Engineer: The target is a winged helix-turn-helix domain-containing protein, or possibly one domain of it: MKPEEVFGINAGKVWKILKNSGPLSARDIANKTGLKLTDVYAALGWLGREGKIEIIPPKKPGKGKTLYILTE

The starting binder is an antibody Fv with heavy and light variable domains: VH: QVQLVQSGAEVKKPGASVKVSCKASGYTFTFSSTNWMRQAPGQGLEWMGWIIKNYGRTTYADKFQGRVTFTLDTSISTAYMELSRLRSDDTAVYYCARRDVPSGGSGGERTIWGQGTLVTVSS VL: DVVMTQSPLSLPVTLGQPASISCRSSQSLLNELGNNMLHWYLQKPGQSPQLLIYLASNRASGVPDRFSGSGSGTDFTLKISRVEAEDVGVYYCMQTVYLPYTFGQGTKLEIK

Predicted complex (target, then binder):
């Protein structure tokens, strides 16, 4: 199986969850998709390379979470 | 070539409001966010906040919360920043900047800045 | 807020000589993705700022290879291997790891 098939499938799962739920943390995405957190970050990297996500940083360390939002 | 063109300089009295526009001209890539910065004369740069195209989400730096409003008119590729209850220490050049997300992936991320808009607040 | 401290604030340099600018942050700029969210801008006289380096070490499009960035965590450096006349201006570091985004005070590079 080609790497782009494996990572592309997980990117599709993450895209769908963000589309349906709006901005989510990586942990929330993992919980909603059933993916391991490491696989969520790989999928976010794929979507980021495609220009499909923005990152919303927290205000302080430990206050709030990094959120990921679709650009479209 | 993509450029951000801002509205012209303004002179305002204390207590007034100003609305600065920021229009993308030329070929427009998909922009996901517009940042607003200002620079007082002879001073460094200060981030005021951003607006994200998706759902028009805004974040304002706490210092400006309650006085600044960002809006977006995607039909004309224009972002707006309105600052109210102006004070003399709001005198600055105001900049918009947009993250340019190139399709095809060659080259790095770019941030494109407008030319700046001088707002002078004096009595 | 994350405090960004640049050094030096004034940098007179002889044409053709190297230059080095330091940026130190009050907190780590590493985000949860493992990237140092530190960027360098140049504001040439009378112009808006332009991006030079993003994510600590990556040159922006069109930036000559005499510019390089390095560092991690809280300590970052911008280097110019051979200063040219067109490099004159004010250099800013900027962090985007936490809101609000913050800039260093600026380093004014001049040809002496």
């Amino acid at each position: 199986m080609k790497p782009e098939e494996v990572f592309g499938i997980n990117a599709g799962k993450v895209w769908k969850i963000l589309k349906n739920s709006g901005p989510l943390s990586a942990r929330d995405i993992a919980n909603k998709t059933g993916l391991k957190l490491t696989d969520v970050y790989a999928a976010l990297g794929w979507l980021g390379r495609e220009g499909k996500i923005e990152i919303i940083p927290p205000k302080k360390p430990g206050k709030g979470k990094t959120l990921y939002i679709l650009t479209e | 070539q993509v450029q951000l063109v801002q509205s012209g300089a303004e002179v305002k009295k204390p207590g007034a409001s100003v609305k600065v526009s920021c229009k993308a001209s030329g070929y427009t890539f998909t922009f996901s966010s517009t940042n607003w910065m200002r620079q007082a004369p002879g001073q460094g740069l200060e981030w005021m906040g951003w607006i994200i195209k998706n759902y028009g989400r805004t974040t304002y730096a706490d210092k400006f919360q309650g006085r600044v409003t960002f809006t977006l008119d995607t039909s004309i590729s224009t972002a707006y920043m309105e600052l109210s209850r102006l004070r003399s220490d709001d005198t600055a050049v105001y900049y918009c900047a947009r993250r340019d997300v190139p399709s095809g992936g060659s080259g790095g991320e770019r941030t494109i800045w407008g030319q700046g808009t001088l707002v002078t607040v004096s009595s | 807020d994350v405090v960004m401290t640049q050094s030096p604030l004034s940098l007179p340099v002889t044409l053709g000589q190297p230059a080095s600018i330091s940026c130190r942050s009050s907190q780590s700029l590493l985000n949860e993705l493992g990237n140092n969210m530190l960027h360098w801008y140049l504001q040439k006289p009378g112009q808006s700022p332009q991006l030079l380096i993003y994510l600590a070490s990556n040159r922006a499009s069109g930036v000559p290879d005499r510019f390089s960035g390095s560092g991690s965590g809280t300590d970052f450096t911008l280097k110019i291997s051979r200063v040219e006349a067109e490099d004159v201006g004010v250099y800013y570091c900027m962090q985007t790891v936490y809101l609000p985004y913050t800039f260093g005070q600026g380093t004014k590079l001049e040809i002496k």

Where does it sit?

Analyst: All structures and binding effects here are computed, with no experimental measurement behind them. Numbering runs sequentially along each chain and follows no antibody scheme.

Heavy W50 and I52, in CDR-H2, cover a nonpolar patch formed by target I56, P57 and I69, while heavy R99 makes a salt bridge with target E54. Light Y98, L99 and Y101, in CDR-L3, line the target loop from P57 to P61. Light E32 and L33, in CDR-L1, meet target Y41 on a helix.

Engineer: Call the best design so far the template. Should heavy R57I with heavy V101T be avoided?

Analyst: No, the pair boosts predicted binding and becomes the template. Heavy R57 only grazes target P23, whereas isoleucine packs against target P23 and I69, plausibly a better match for that nonpolar surface. Heavy T101 brushes target G51, where valine has no steady contact, and heavy Y55 gains a hydrogen bond to the target K19 backbone. Neither substitution can take the credit alone.

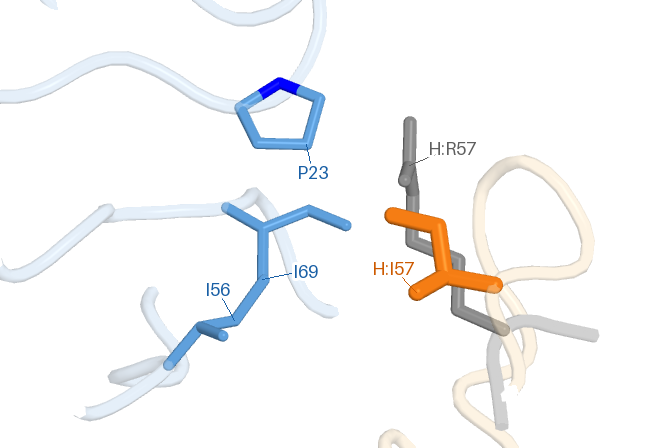
Heavy R57I beside target P23, I56 and I69, with the old side chain gray, the new one orange and target residues blue. Only one of the repeated predictions is pictured each time, with dashes for its possible hydrogen bonds; the text counts only contacts that most of the models share.

Engineer: What consequence does light Y98F have for binding?

Analyst: Essentially none is predicted, so the template stays. Both rings lie against target P58, K59, K60 and P61, which suggests the tyrosine hydroxyl adds little here.

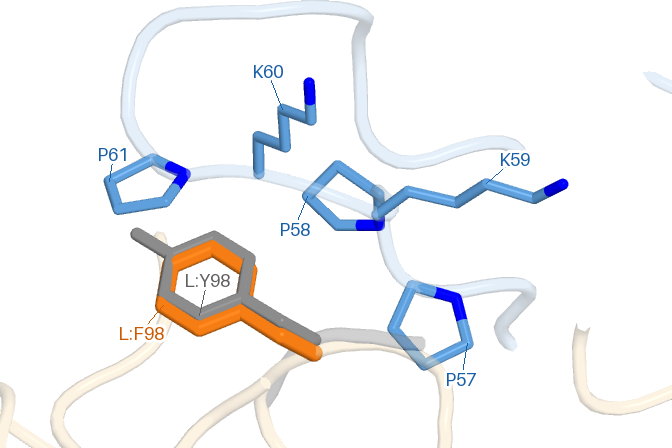
Light Y98F beside the target loop from P57 to P61.

Engineer: Evaluate heavy G105S with light E32M and L99G: better binder, worse binder, or equivalent?

Analyst: A far worse binder, by prediction. In the template, light E32 hydrogen-bonds to target Y41 and Y68, light L99 rests on target P57 and K59, and heavy G105 skims target R49. Methionine lacks the carboxylate and glycine has no side chain to pack, but the variant cannot be placed reliably on the target, so the cause stays uncertain.

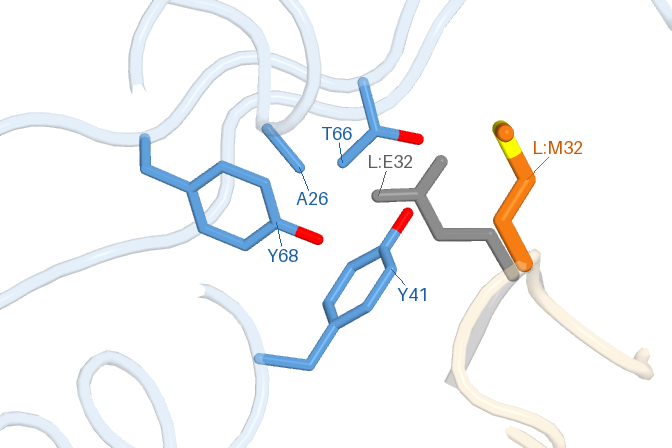
Light E32M with target A26, Y41, T66 and Y68.

Engineer: Does heavy I57V with light E32L and L99I improve binding?

Analyst: No, it makes modelled binding far worse. Leucine cannot make the side-chain hydrogen bonds of light E32, isoleucine moves the branch point at light 99, and valine shortens the heavy side chain touching target P23 and I69. Again no trustworthy pose emerges. This variant and the previous one both alter light 32 and 99, which casts suspicion on those positions without separating them.

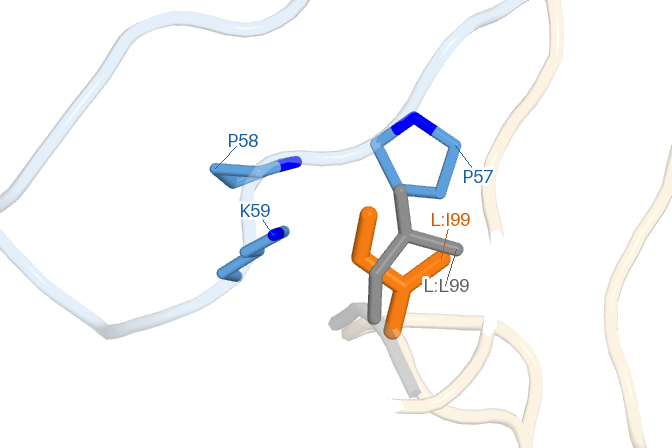
Light L99I with target P57, P58 and K59.

Engineer: Rank heavy N54Q with light Y98D against the template: which binds more strongly?

Analyst: The template, by a wide predicted margin. Heavy Q54 keeps asparagine's hydrogen bond to the target L70 backbone and adds one to that of E72. Light D98, however, trades tyrosine's broad packing for glancing contact with target P57 and P61. Other contacts shift too, with light E32 losing its hydrogen bond to target Y41. A small charged group probably covers the proline-rich loop poorly, though the two substitutions are not separated.

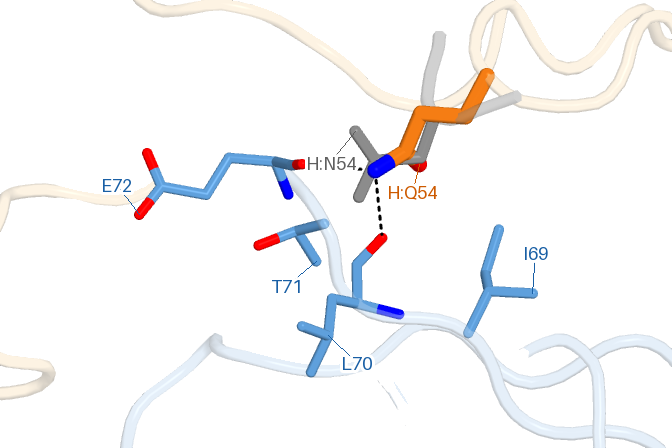
Heavy N54Q with target I69, L70, T71 and E72.

Engineer: Is binding gained or reduced with heavy G105K?

Analyst: Neither; computed binding is about the same, and the template stays. Lysine, like glycine, hardly reaches target R49. Heavy Y55 loses its hydrogen bond to the target K19 backbone at no evident cost.

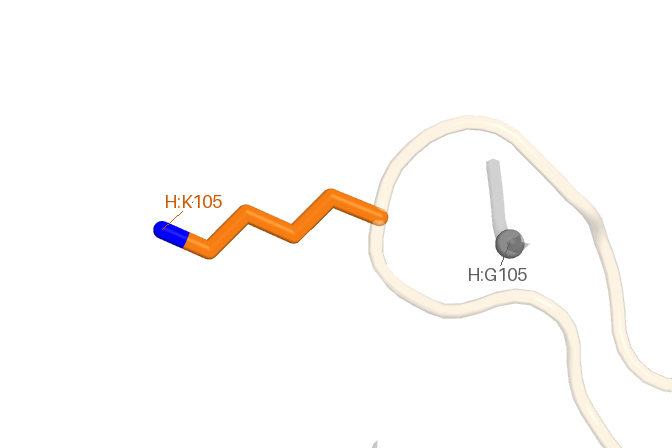
Heavy G105K, with the old binder laid onto the new pose and no target residue near enough to draw.

Engineer: Should light L99E be avoided?

Analyst: Yes, predicted binding drops sharply. Glutamate keeps leucine's packing against target P57 and K59 and the backbone hydrogen bond with target P58, and even adds a salt bridge to K59. The bond from heavy Y55 to target K19 disappears, but it also does in the neutral heavy G105K variant, so the contacts don't explain the drop. Perhaps shielding a carboxylate from water costs more than the salt bridge returns.

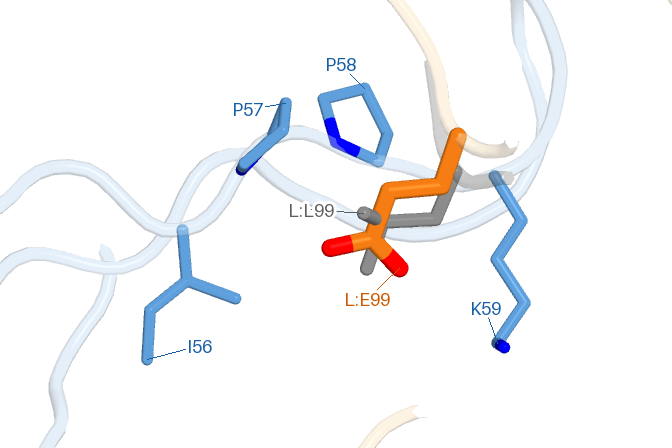
Light L99E with target I56, P57, P58 and K59.

Engineer: What consequence do heavy N54H and light V97A have together?

Analyst: Predicted binding is roughly unchanged, and the variant is set aside. Histidine swaps asparagine's hydrogen bond to the target L70 backbone for one to that of E72, and lies against target I69 and L70. Light 97 only brushes target P57 and P58 with either side chain.

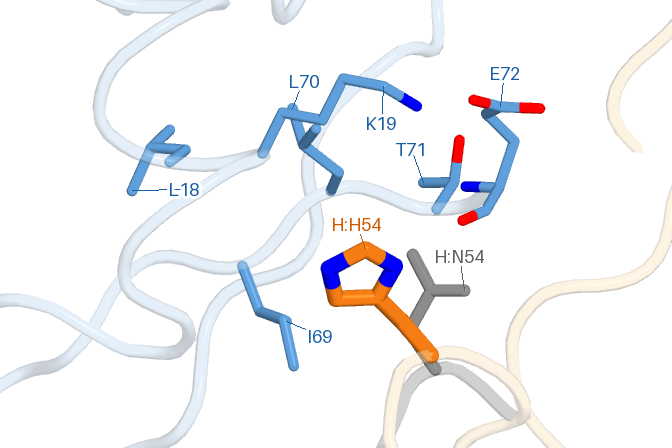
Heavy N54H with target L18, K19 and I69 through E72.

Engineer: Evaluate light Y101F: better, worse, or equivalent?

Analyst: A better predicted binder, and the new template. Both rings pack against target P57, so the contacts show no reason for the gain. Only the hydroxyl is removed, which suggests a polar group is unwelcome in this spot beside the proline.

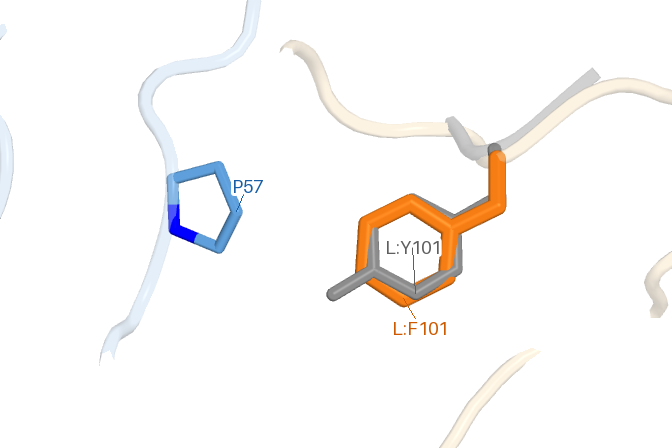
Light Y101F beside target P57.

Engineer: Does heavy I52H improve binding?

Analyst: No, it makes computed binding worse. Isoleucine spans target I56 and I69, while histidine keeps only I69. New hydrogen bonds from heavy S33, N54 and Y55 do not make up the difference. A branched hydrocarbon probably suits these two strand isoleucines better than a polar ring does.

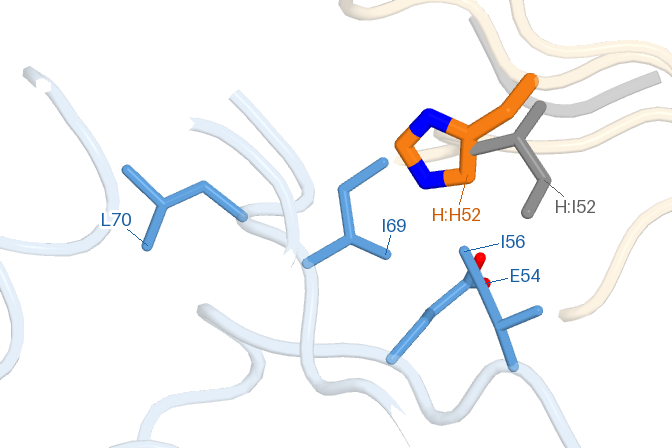
Heavy I52H with target E54, I56, I69 and L70.

Engineer: Rank heavy T30G plus heavy I52H against the template.

Analyst: The template is expected to bind more strongly. Heavy 30 has no lasting target contact either way. Heavy H52 now hydrogen-bonds to target E54 but again loses target I56, supporting the idea that this position needs nonpolar packing.

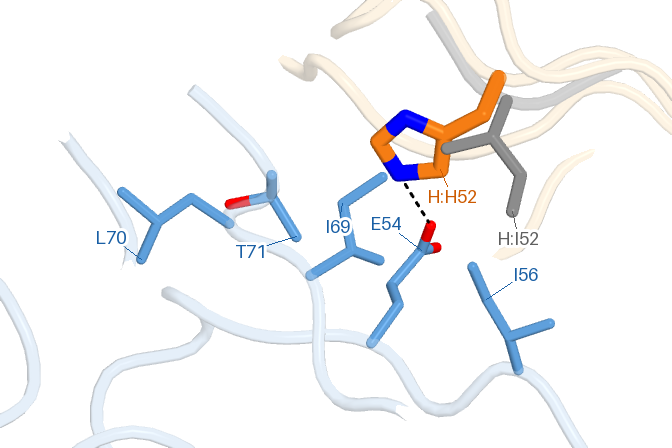
Heavy I52H with target E54, I56, I69, L70 and T71.

Engineer: Is binding gained or reduced with heavy F29L, N54H and S103P?

Analyst: Gained, in the prediction, and all three enter the template. None of the new residues touches the target steadily, and heavy 54 actually gives up its contacts with target I69 and L70. Elsewhere, heavy F31 settles onto target T71 and E72, and the heavy S33 backbone bonds to target E54. Hydrogen bonds are lost from heavy S32 to target E54, heavy G105 to target R49, and light E32 to target Y41. The gain may come from reshaped loops, but it cannot be assigned to one substitution.

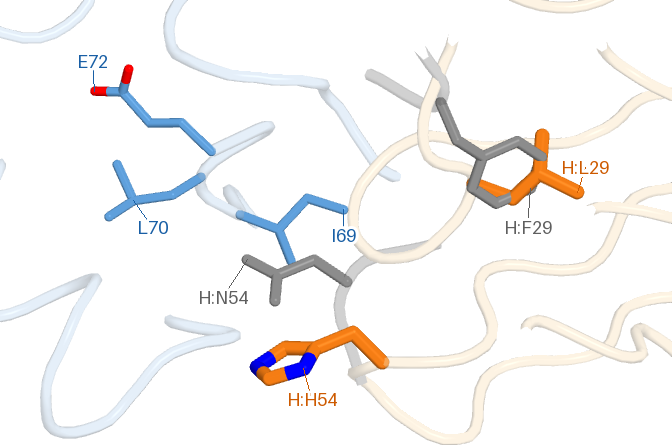
Heavy N54H and F29L with target I69, L70 and E72.

Engineer: Should heavy F31N with light L99E be avoided?

Analyst: Yes, modelled binding drops. Heavy N31 still touches target T71 but replaces packing on target E72 with a hydrogen bond to its backbone. Light E99 keeps the backbone bond with target P58 and loses the packing on P57 and K59. Since light L99E is harmful alone in an earlier template, it is a likely contributor.

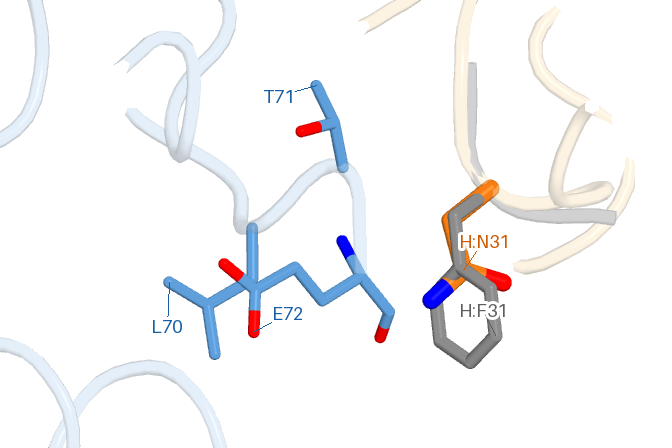
Heavy F31N with target L70, T71 and E72.

Engineer: What follows from heavy S32Y and R99G with light F101Y?

Analyst: Predicted binding becomes weaker. Heavy Y32 packs against target T71, whereas serine just grazes target E54. Heavy G99 loses arginine's hydrogen bond to the target I53 backbone and removes a positive charge near target E54. Light Y101 stays on target P57 but undoes an earlier gain, so the loss cannot be pinned on the arginine.

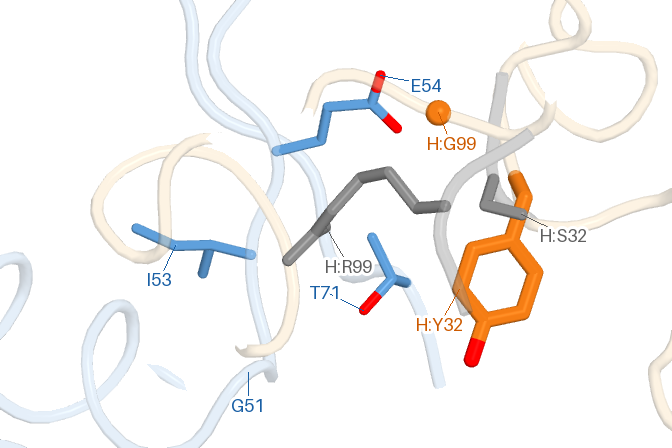
Heavy S32Y and R99G with target G51, I53, E54 and T71.

Engineer: Evaluate heavy Y55N: better, worse, or equivalent?

Analyst: Worse, as computed. Tyrosine covers target G22, P23 and I69 and hydrogen-bonds to the target L70 backbone. Asparagine holds none of these, presumably because it is too short. Heavy H54 and I57 pick up target I69 and P23, respectively, but heavy F31 loses its packing on target T71 and E72.

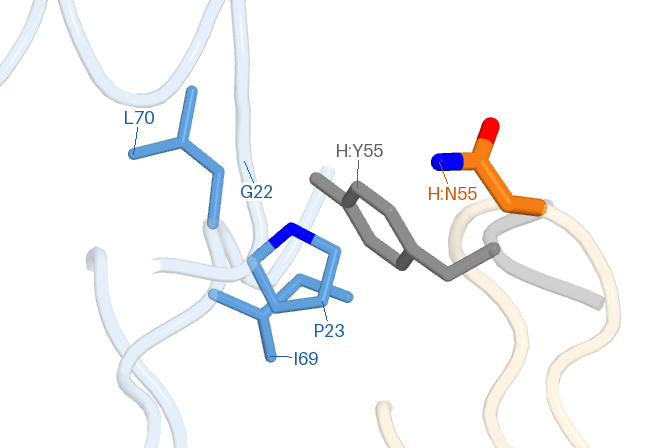
Heavy Y55N with target G22, P23, I69 and L70.

Engineer: Does heavy F31D improve binding?

Analyst: No, predicted binding is worse. Phenylalanine lies across target T71 and E72, while aspartate scarcely reaches T71. Hydrogen bonds from heavy S33 to target E54 and from heavy Y55 to target L70 also disappear. Losing the ring may loosen this whole region, and a negative charge near target E72 may add repulsion.

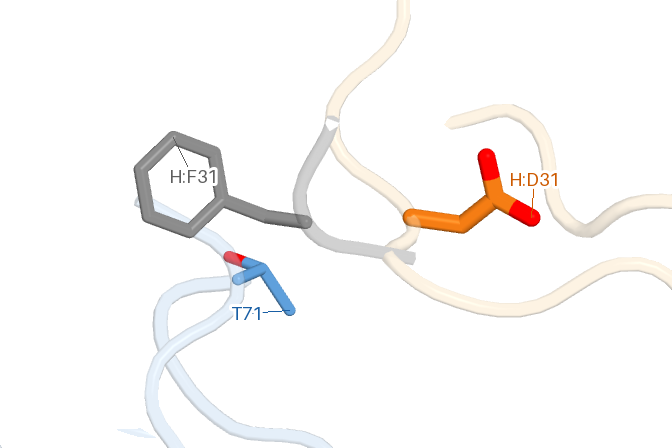
Heavy F31D near target T71, with the old binder laid onto the new pose.

Engineer: Rank heavy S106D with light L33V and T96V against the template.

Analyst: The template is predicted to bind far more strongly. Light L33 reaches target Y41, L44 and Y68, whereas the shorter valine keeps only Y41. Light E32 regains a hydrogen bond to target Y41 but stops packing against Y68. Heavy D106 gains just a faint touch on target R49, and light 96 stays marginal at target P57. Thinner CDR-L1 packing is a plausible cause, though it is not isolated.

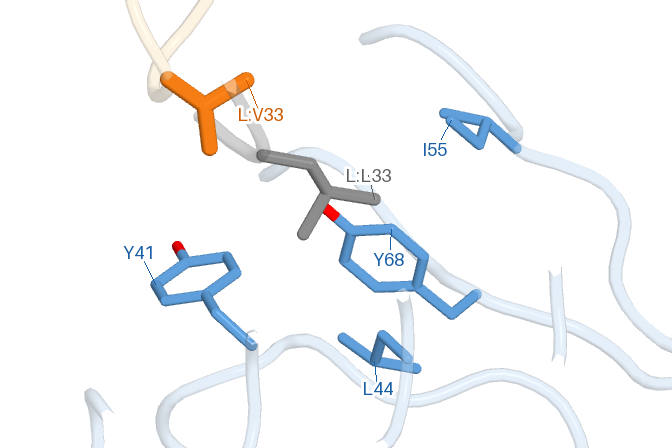
Light L33V with target Y41, L44, I55 and Y68.

Engineer: Is binding gained or reduced with heavy W50M plus light Y98L and F101V?

Analyst: Neither; modelled binding is about level, so the template stays. Heavy M50 keeps only a trace of tryptophan's contact with target I56 and P57, light L98 loses target K59 while holding P58, K60 and P61, and light V101 leaves target P57. Light E32 also loses target T66, and heavy G105 gains a backbone hydrogen bond with target E50. The contacts don't explain why so much lost packing is tolerated.

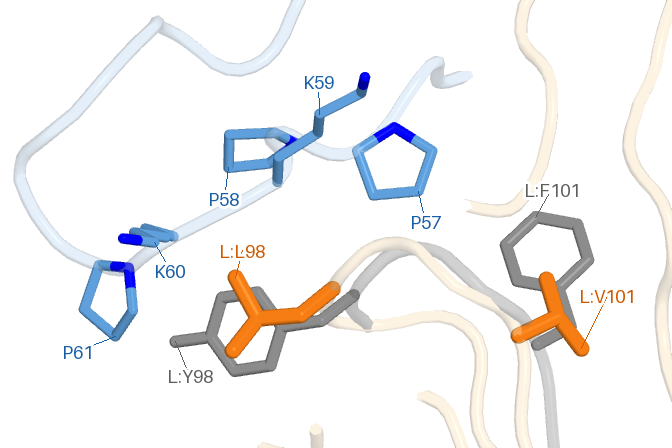
Light Y98L and F101V beside the target loop from P57 to P61.

Engineer: Which design is best overall?

Analyst: The one carrying heavy F29L, N54H, R57I, V101T and S103P with light Y101F. It has a confidently modelled interface and is predicted to bind far better than the start: VH: QVQLVQSGAEVKKPGASVKVSCKASGYTLTFSSTNWMRQAPGQGLEWMGWIIKHYGITTYADKFQGRVTFTLDTSISTAYMELSRLRSDDTAVYYCARRDTPPGGSGGERTIWGQGTLVTVSS VL: DVVMTQSPLSLPVTLGQPASISCRSSQSLLNELGNNMLHWYLQKPGQSPQLLIYLASNRASGVPDRFSGSGSGTDFTLKISRVEAEDVGVYYCMQTVYLPFTFGQGTKLEIK

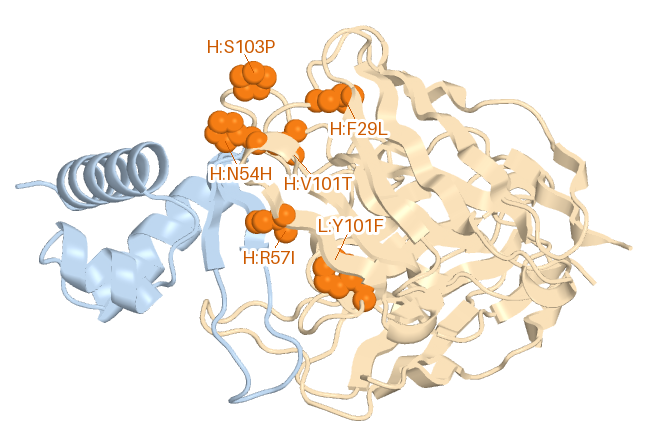
The whole final complex, with the target pale blue, the binder pale orange and side chains that differ from the start as orange spheres.

Engineer: What does this target want from a binder?

Analyst: The predictions favor nonpolar packing edged with hydrogen bonds. On the heavy chain, that means an aromatic ring at 31 against target T71 and E72, isoleucine at 52 across target I56 and I69, and tyrosine at 55 over target G22, P23 and I69. Heavy S33 and R99 supply hydrogen bonds to target E54 and the I53 backbone.

On the light chain, they favor leucine at 99 and phenylalanine over tyrosine at 101, both against target P57, with either ring at 98. Light E32 and L33, around target Y41 and Y68, look worth keeping, though that evidence comes from combined substitutions. Smaller nonpolar residues at heavy 50 and light 98 and 101 are tolerated together.

The predictions disfavor histidine at heavy 52, asparagine at heavy 55, and acidic residues at heavy 31, light 99 and probably light 98, even where a target lysine offers a salt bridge.